The target is ferrous iron transport protein A from Gammaproteobacteria.

Target sequence: MSQSMLSATMSTARQSATCRYPLCDCTPGQACRLVSIDGNRALINRLMGLGVRIGAEIRVVQQRGQDVVITSTGNRIALGGVIARHLQVESLT

Starting nanobody, numbered sequentially along the chain: EVQLVESGGGLVQPGGSLRLSCTTSTSISSLFIMGWYRQAPGKQRELVASIFSGGGTYYADSMKGRFTISRDNARNTVFLEMNNLTTEDTAVYYCNAQLRTPDGFFDPYWGQGTQVTVSS

In silico complex, binder last:
Amino acid sequence: MSQSMLSATMSTARQSATCRYPLCDCTPGQACRLVSIDGNRALINRLMGLGVRIGAEIRVVQQRGQDVVITSTGNRIALGGVIARHLQVESLT
Amino acid sequence: EVQLVESGGGLVQPGGSLRLSCTTSTSISSLFIMGWYRQAPGKQRELVASIFSGGGTYYADSMKGRFTISRDNARNTVFLEMNNLTTEDTAVYYCNAQLRTPDGFFDPYWGQGTQVTVSS
Repeated sequence: MSQSMLSATMSTARQSATCRYPLCDCTPGQACRLVSIDGNRALINRLMGLGVRIGAEIRVVQQRGQDVVITSTGNRIALGGVIARHLQVESLT
Repeated sequence: EVQLVESGGGLVQPGGSLRLSCTTSTSISSLFIMGWYRQAPGKQRELVASIFSGGGTYYADSMKGRFTISRDNARNTVFLEMNNLTTEDTAVYYCNAQLRTPDGFFDPYWGQGTQVTVSS
């Protein structure tokens, strides 16, 4: 019973997590939509100043380690991995 | 502080070629990404090409394979080879570099620009 319950719980949690994922885990070339930003007001404001806002279509054009270069609204933006993991995205497919 | 100095601009006829150079005050191996942007009169600055410290490159679609970005780590220099130039390529060309900040963002550094004029 407990093994079966844990397996079902873990499976459900994994399915929920696969609906949204951090930008730093995005496959280069993948078109994504920014669905949330997990962070304080300063982080959100800094990202908005770069043109990175909720609902924007984002594409990772280059990746090196956890750092990414994205396009968003026609702008090319470099983000470090410590920033990119705060951006939750969903695939556009 | 990163200083960038562009050179190689000038006047050229349509169909001609130019090679732009951007020399940095710091090792280009330590910069995350460098690139070339251009700004024509009355237009917004636009990306032309970029190159990672590890050598990966990216080109804006509008360059149609006419431009090539490259680097020489020993001379701290990034180049832009421009071929089959047209009057639409007339602009000030700027070198850009991105240096990581402690908070995980990047600070941009810009050169003063070099004028490219394509005129018959």

All structures and outcomes were computed rather than measured, with changes in binding judged by how a structure prediction model scored each interface.

## Design 1: Ile33 to Val

The binder's Ile33, in CDR1, was shortened to Val. It had only grazed the target's Gln62, Val69 and Arg76. Predicted binding was reduced, and the starting design was kept. The model could not place the variant with confidence, so the contacts did not show why one methyl group mattered.

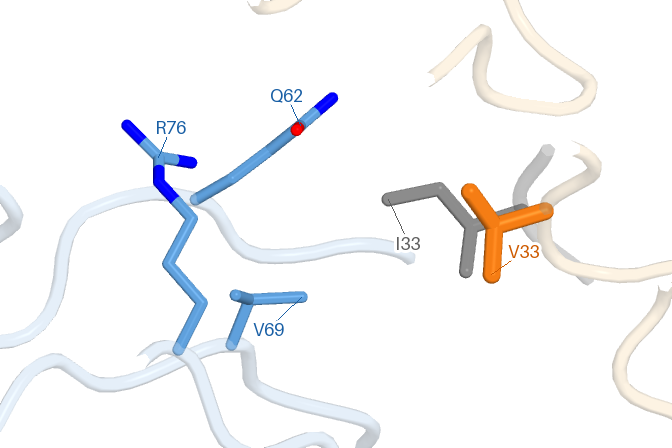
Ile33 to Val near the target's Gln62, Val69 and Arg76, with the old side chain gray, the new one orange and target residues blue. The close-ups each come from a single predicted structure, whose polar contacts are dashed; the text goes by what most predictions agree on, which may be fewer bonds.

## Design 2: Phe106 to Met

In CDR3, Phe106 rested on the target's strand residues Ala78 and Leu79 and was swapped for Met. The result was inferior by the score and was dropped. No reliable pose emerged, but a flexible chain may cover this patch less well than a flat, rigid ring.

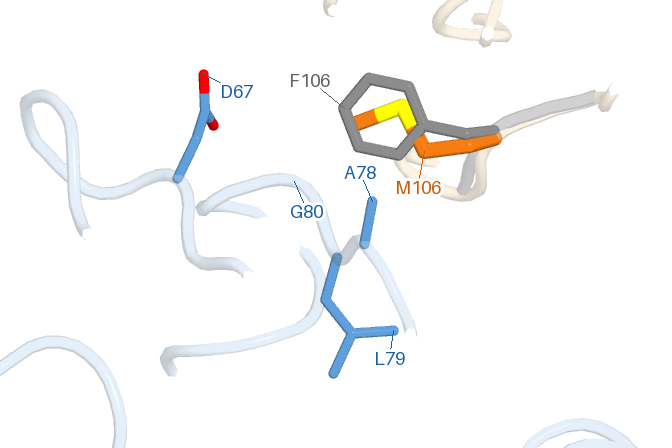
Phe106 to Met beside the target's Asp67, Ala78, Leu79 and Gly80.

## Design 3: Ile33 to Val and Gln98 to Asp

Ile33 to Val returned, paired with Gln98 to Asp in CDR3. Ile33 lightly touched the target's Gln62, Val69 and Arg76, while Gln98 had no consistent partner. Predicted binding was improved, making this the best design so far.

Asp98 formed a salt bridge with the target's Arg76, and Val33 packed against the same arginine. The binder's Tyr37 gained a hydrogen bond to that residue's backbone, while its Phe32 and Tyr58 settled against the target's Arg64 and Thr71, respectively. Since Val33 alone had been unfavorable, the gain probably came from Asp98 supplying a complementary charge, with or without help from the smaller Val.

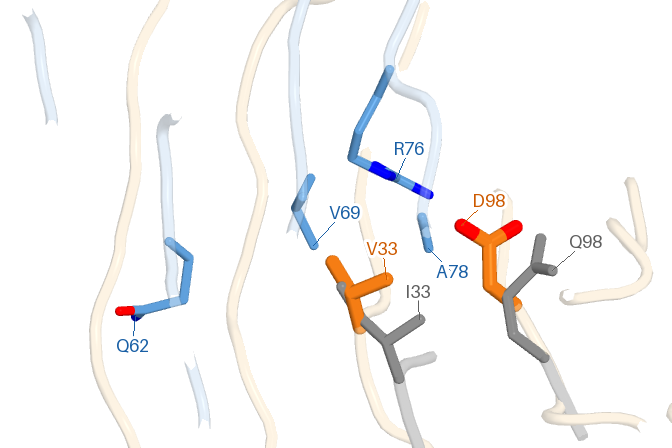
Ile33 to Val and Gln98 to Asp with the target's Gln62, Val69, Arg76 and Ala78.

## Design 4: Phe52 to Leu and Gly55 to Lys

Two CDR2 residues changed. Phe52, which lay against the target's Gln62 and Val69, became Leu, and Gly55, which made no lasting contact, became Lys. The pair was predicted to be advantageous, and both were carried forward.

Leu52 packed against the target's Gln62 and Gln63, while Lys55 found no regular partner. The binder's Val33 now reached the target's Val69, and its Ser50 hydrogen-bonded to the target's Gln62 through both backbone and side chain. Removing the ring may have let these neighbors fit more closely, although neither swap was tested alone.

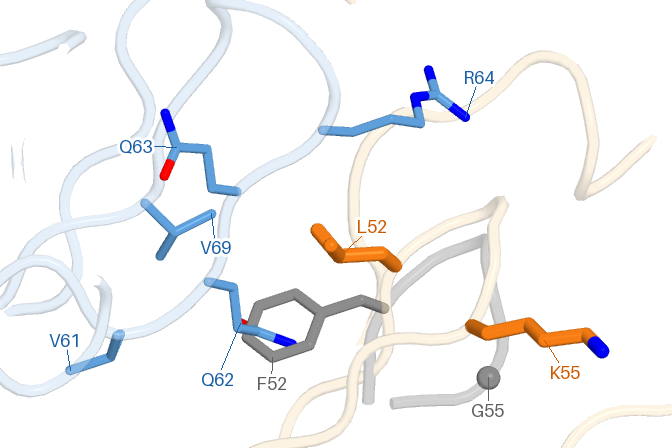
Phe52 to Leu and Gly55 to Lys with the target's Val61, Gln62, Gln63, Arg64 and Val69.

## Design 5: Val33 to Tyr

The binder's Val33, nestled against the target's Val69 and Arg76, was enlarged to Tyr. This design was far inferior by the score, so Val stayed. The model found no convincing arrangement for the complex, plausibly because an aromatic ring could not fit a space suited to a compact side chain.

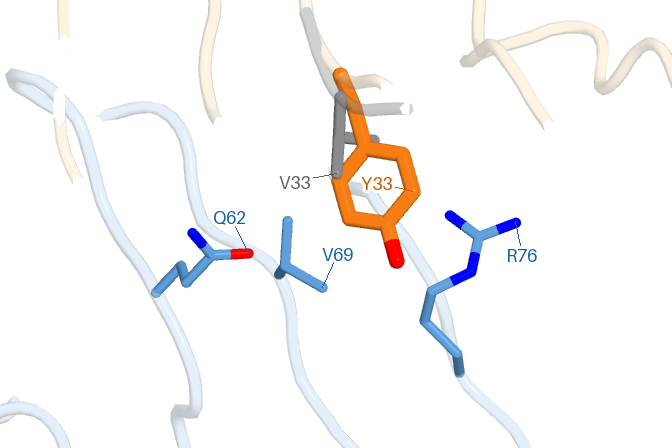
Val33 to Tyr near the target's Gln62, Val69 and Arg76.

## Design 6: Gly104 to Leu

Gly104 in CDR3, whose backbone hydrogen-bonded to the backbone of the target's Gly80, became Leu. Predicted binding was sharply reduced, and the swap was discarded. The variant's placement was uncertain. Glycine permits close approaches and unusual backbone angles, and the loop may have needed either to make that bond.

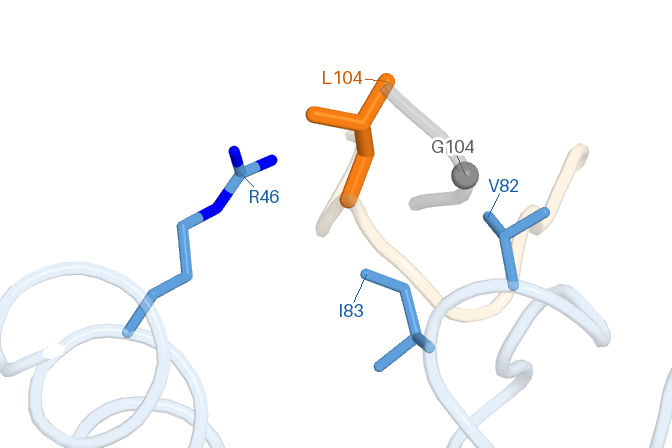
Gly104 to Leu, laid onto the earlier design's pose, with the target's Arg46, Val82 and Ile83.

## Design 7: Leu52 to Phe and Asn96 to Pro

The binder's Leu52, in contact with the target's Gln62 and Gln63, reverted to Phe. At the base of CDR3, Asn96, which hydrogen-bonded to the target's Arg76, became Pro. Together they were predicted to be damaging, and neither was kept.

Phe52 only brushed the target's Gln63, and Pro96 lay against Arg76 without the hydrogen bond. The binder's Leu47 also lost contact with that arginine, and its Ser50 lost the backbone bond to the target's Gln62. Either the returning bulk or the loss of the polar amide could have been responsible.

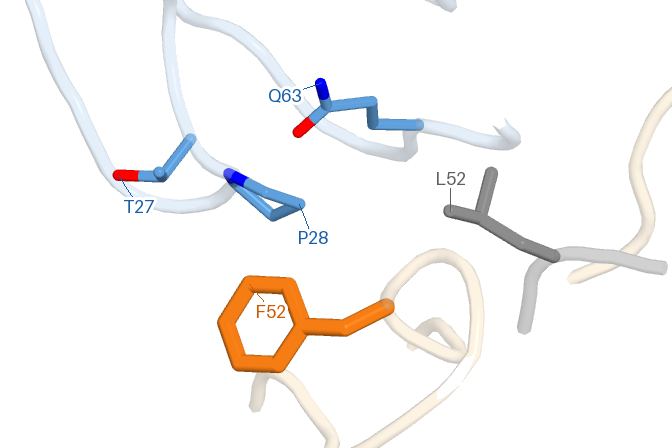
Leu52 to Phe, with the old binder laid onto the new pose, near the target's Thr27, Pro28 and Gln63.

## Design 8: Ser53 to Ala and Phe105 to Tyr

Ser53 in CDR2, hydrogen-bonded to the target's Arg64, became Ala. Phe105 in CDR3, seated among the target's Leu43, Arg46, Leu47, Leu50, Leu79 and Ile83, became Tyr. Predicted binding fell steeply, leaving the best design so far in place.

Ala53 scarcely reached the target's Arg64, and Tyr105 retained only Leu43, Arg46 and Ile83 of the target pocket. This largely helical, hydrophobic pocket probably offered little to compensate for burying a hydroxyl, though the lost serine bond may also have contributed.

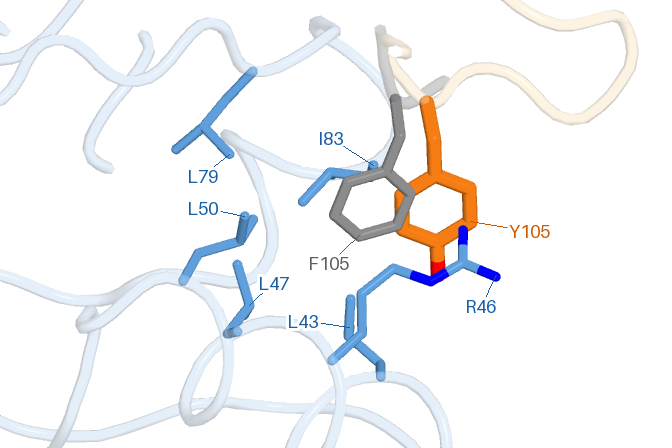
Phe105 to Tyr among the target's Leu43, Arg46, Leu47, Leu50, Leu79 and Ile83.

## Design 9: Met34 to Thr

Met34 in CDR1, in marginal contact with the target's Arg76, was swapped for Thr. Predicted binding was essentially unchanged, and Met was retained. Thr34 touched the arginine just as faintly, suggesting that neither side chain contributed much to the interface.

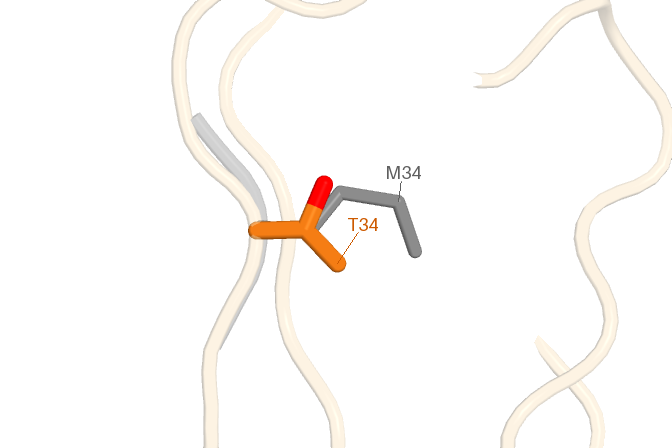
Met34 to Thr, with no target residue close enough to be drawn.

## Design 10: Ser50 to Asn and Ser53 to Met

Two CDR2 serines were replaced: Ser50, hydrogen-bonded to the target's Gln62, by Asn, and Ser53, hydrogen-bonded to the target's Arg64, by Met. By the score this design was inferior, and both serines stayed.

Asn50 hydrogen-bonded to the target's Gln62 and Arg76 and packed against the latter, while Met53 bonded to the target's Arg64 through its backbone. However, the backbone bond at binder position 50 disappeared, and the binder's Val33 and Leu47 lost their packing against the target's Val69 and Arg76, respectively. The larger residues may have made their contacts at their neighbors' expense.

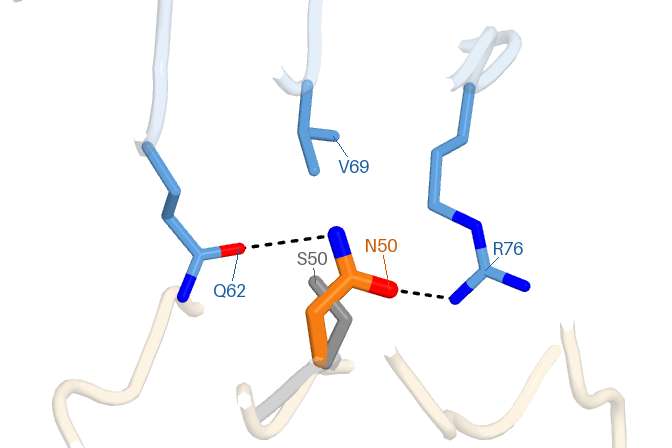
Ser50 to Asn with the target's Gln62, Val69 and Arg76.

## Design 11: Ser50 to Tyr and Leu52 to His

The binder's Ser50 became Tyr and its Leu52 became His. Both had contacted the target's Gln62, with the leucine also reaching Gln63. The combination was predicted to be severely damaging and was set aside. There was no trustworthy pose to inspect, but two rings may have crowded a spot where CDR2 ran close to the target's strand.

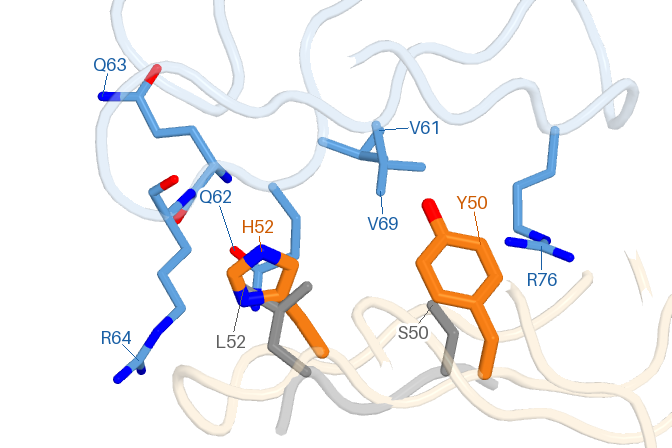
Ser50 to Tyr and Leu52 to His with the target's Val61, Gln62, Gln63, Arg64, Val69 and Arg76.

## Design 12: Gly54 to Thr and Arg100 to His

Gly54 in CDR2, which skimmed the target's Arg64, became Thr, and Arg100 in CDR3, salt-bridged to the target's Asp67, became His. The swaps reduced predicted binding and were not adopted.

Thr54 packed against the target's Arg64, but His100 hardly reached Asp67. Histidine is shorter than arginine and mostly uncharged at neutral pH, so the lost salt bridge is a likely cause, although a cost from replacing the glycine cannot be excluded.

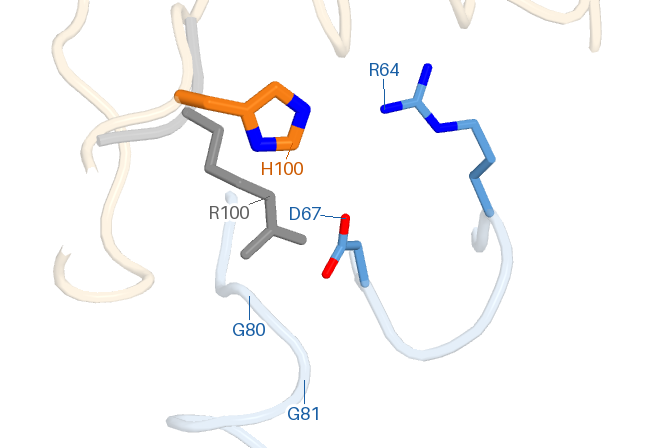
Arg100 to His near the target's Arg64, Asp67, Gly80 and Gly81.

## Design 13: Val33 to Ile and Phe105 to Tyr

The binder's Val33, lying against the target's Val69 and Arg76, reverted to Ile, while its Phe105, in the target's hydrophobic pocket, again became Tyr. This was far inferior by the score to the best design so far and went no further. The model could not settle on a pose. Both designs containing Tyr105 suffered large losses, which cast suspicion on the hydroxyl without isolating it.

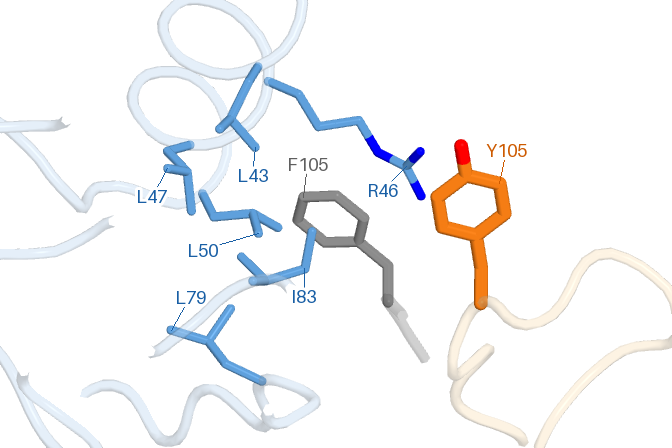
Phe105 to Tyr, laid onto the earlier design's pose, among the target's Leu43, Arg46, Leu47, Leu50, Leu79 and Ile83.

## Design 14: Thr101 to Leu

Thr101 in CDR3, which had no stable contact with the target, became Leu. Predicted binding was improved, and Leu101 joined the best design so far. It made only glancing contact with the target's Arg46, too little to explain the gain clearly. An effect on the loop's shape was one possibility.

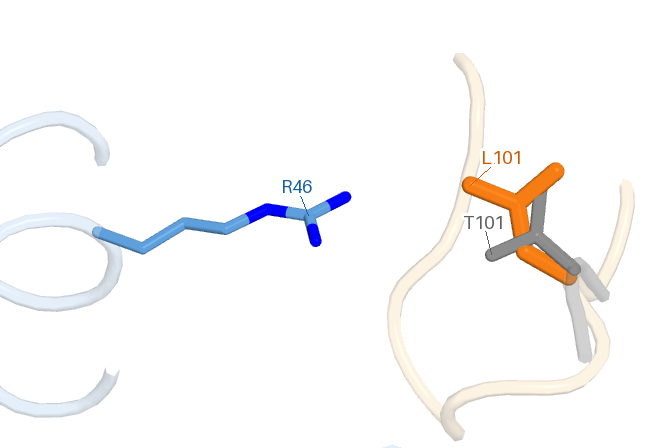
Thr101 to Leu near the target's Arg46.

## Design 15: Leu52 to Thr and Asp98 to Ala

The binder's Leu52, packed against the target's Gln62 and Gln63, became Thr, and its Asp98, salt-bridged to the target's Arg76, became Ala. The pair was predicted to be damaging and was dropped.

Thr52 kept only the target's Gln62, and Ala98 merely brushed the target's Ala78. The binder's Ser53 gained packing against the target's Arg64, but its Val33 and Ser50 lost theirs against Arg76, as did its Tyr58 against the target's Thr71. This partly reversed the gains of design 3, supporting the inference that the salt bridge organized nearby contacts.

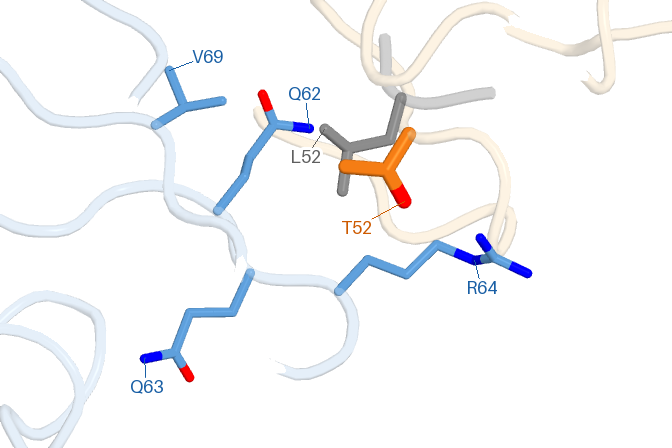
Leu52 to Thr with the target's Gln62, Gln63, Arg64 and Val69.

## Design 16: Leu52 to Pro

The binder's Leu52, still against the target's Gln62 and Gln63, was swapped for Pro. This design was superior by the score and was kept.

Pro52 had no persistent target contact, and the binder shifted its pose. Its Phe32 left the target's Asp67, Val68 and Val69. In exchange, the target's Arg64 gained packing from Val33 and a salt bridge from Asp98, and the binder's Tyr37 gained a hydrogen bond to the target's Arg76. Proline probably acted indirectly, constraining CDR2 in a way that favored this arrangement.

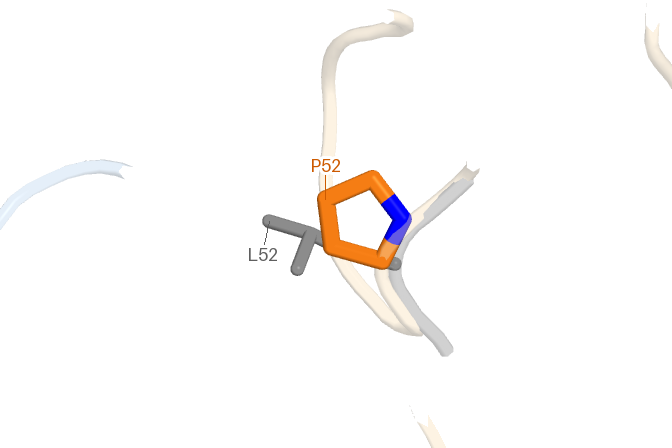
Leu52 to Pro, with the old binder laid onto the new pose and no target residue close enough to be drawn.

## What the predictions favor

Design 16 was the best overall, differing from the start by Val33, Pro52, Lys55, Asp98 and Leu101. It was far superior to the starting design by the score, although its interface was predicted with only moderate confidence.

Final sequence: EVQLVESGGGLVQPGGSLRLSCTTSTSISSLFVMGWYRQAPGKQRELVASIPSGKGTYYADSMKGRFTISRDNARNTVFLEMNNLTTEDTAVYYCNADLRLPDGFFDPYWGQGTQVTVSS

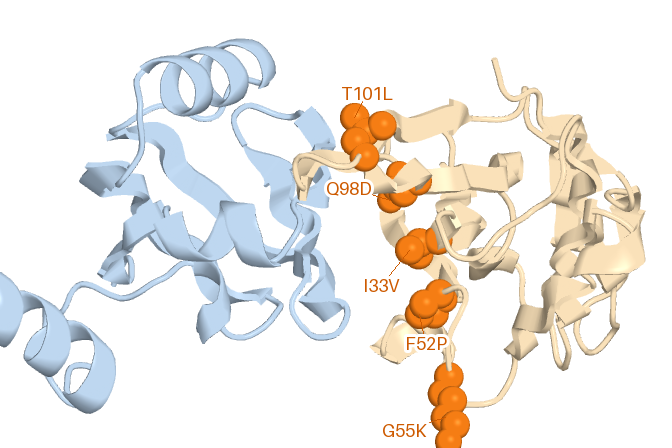
The whole final complex, with the target pale blue, the binder pale orange and the side chains that differ from the start as orange spheres.

The predictions favor a binder anchored through CDR3, with Phe105 in the target's hydrophobic pocket, Phe106 over the target's Ala78 and Leu79, and Gly104 paired with the backbone of the target's Gly80. Around this core they favor complementary charges: Asp98 for the target's Arg64 and Arg76, Arg100 for its Asp67, and Asp103, which was never varied, for its Arg46. The binder's Tyr37, Asn96 and Trp110 further surround the target's Arg76 with hydrogen bonds and aromatic packing.

Along the target's strands, the model prefers compact binder residues: Val33 when accompanied by Asp98, Ser50 to bond with the target's Gln62, and Pro52, apparently for loop shape. It disfavors bulk at binder positions 33 and 104 and Met in place of Phe106. Less certainly, because those swaps came in pairs, the predictions also argue against enlarging Ser50, adding a hydroxyl to Phe105, or removing the charge from Asp98 or Arg100.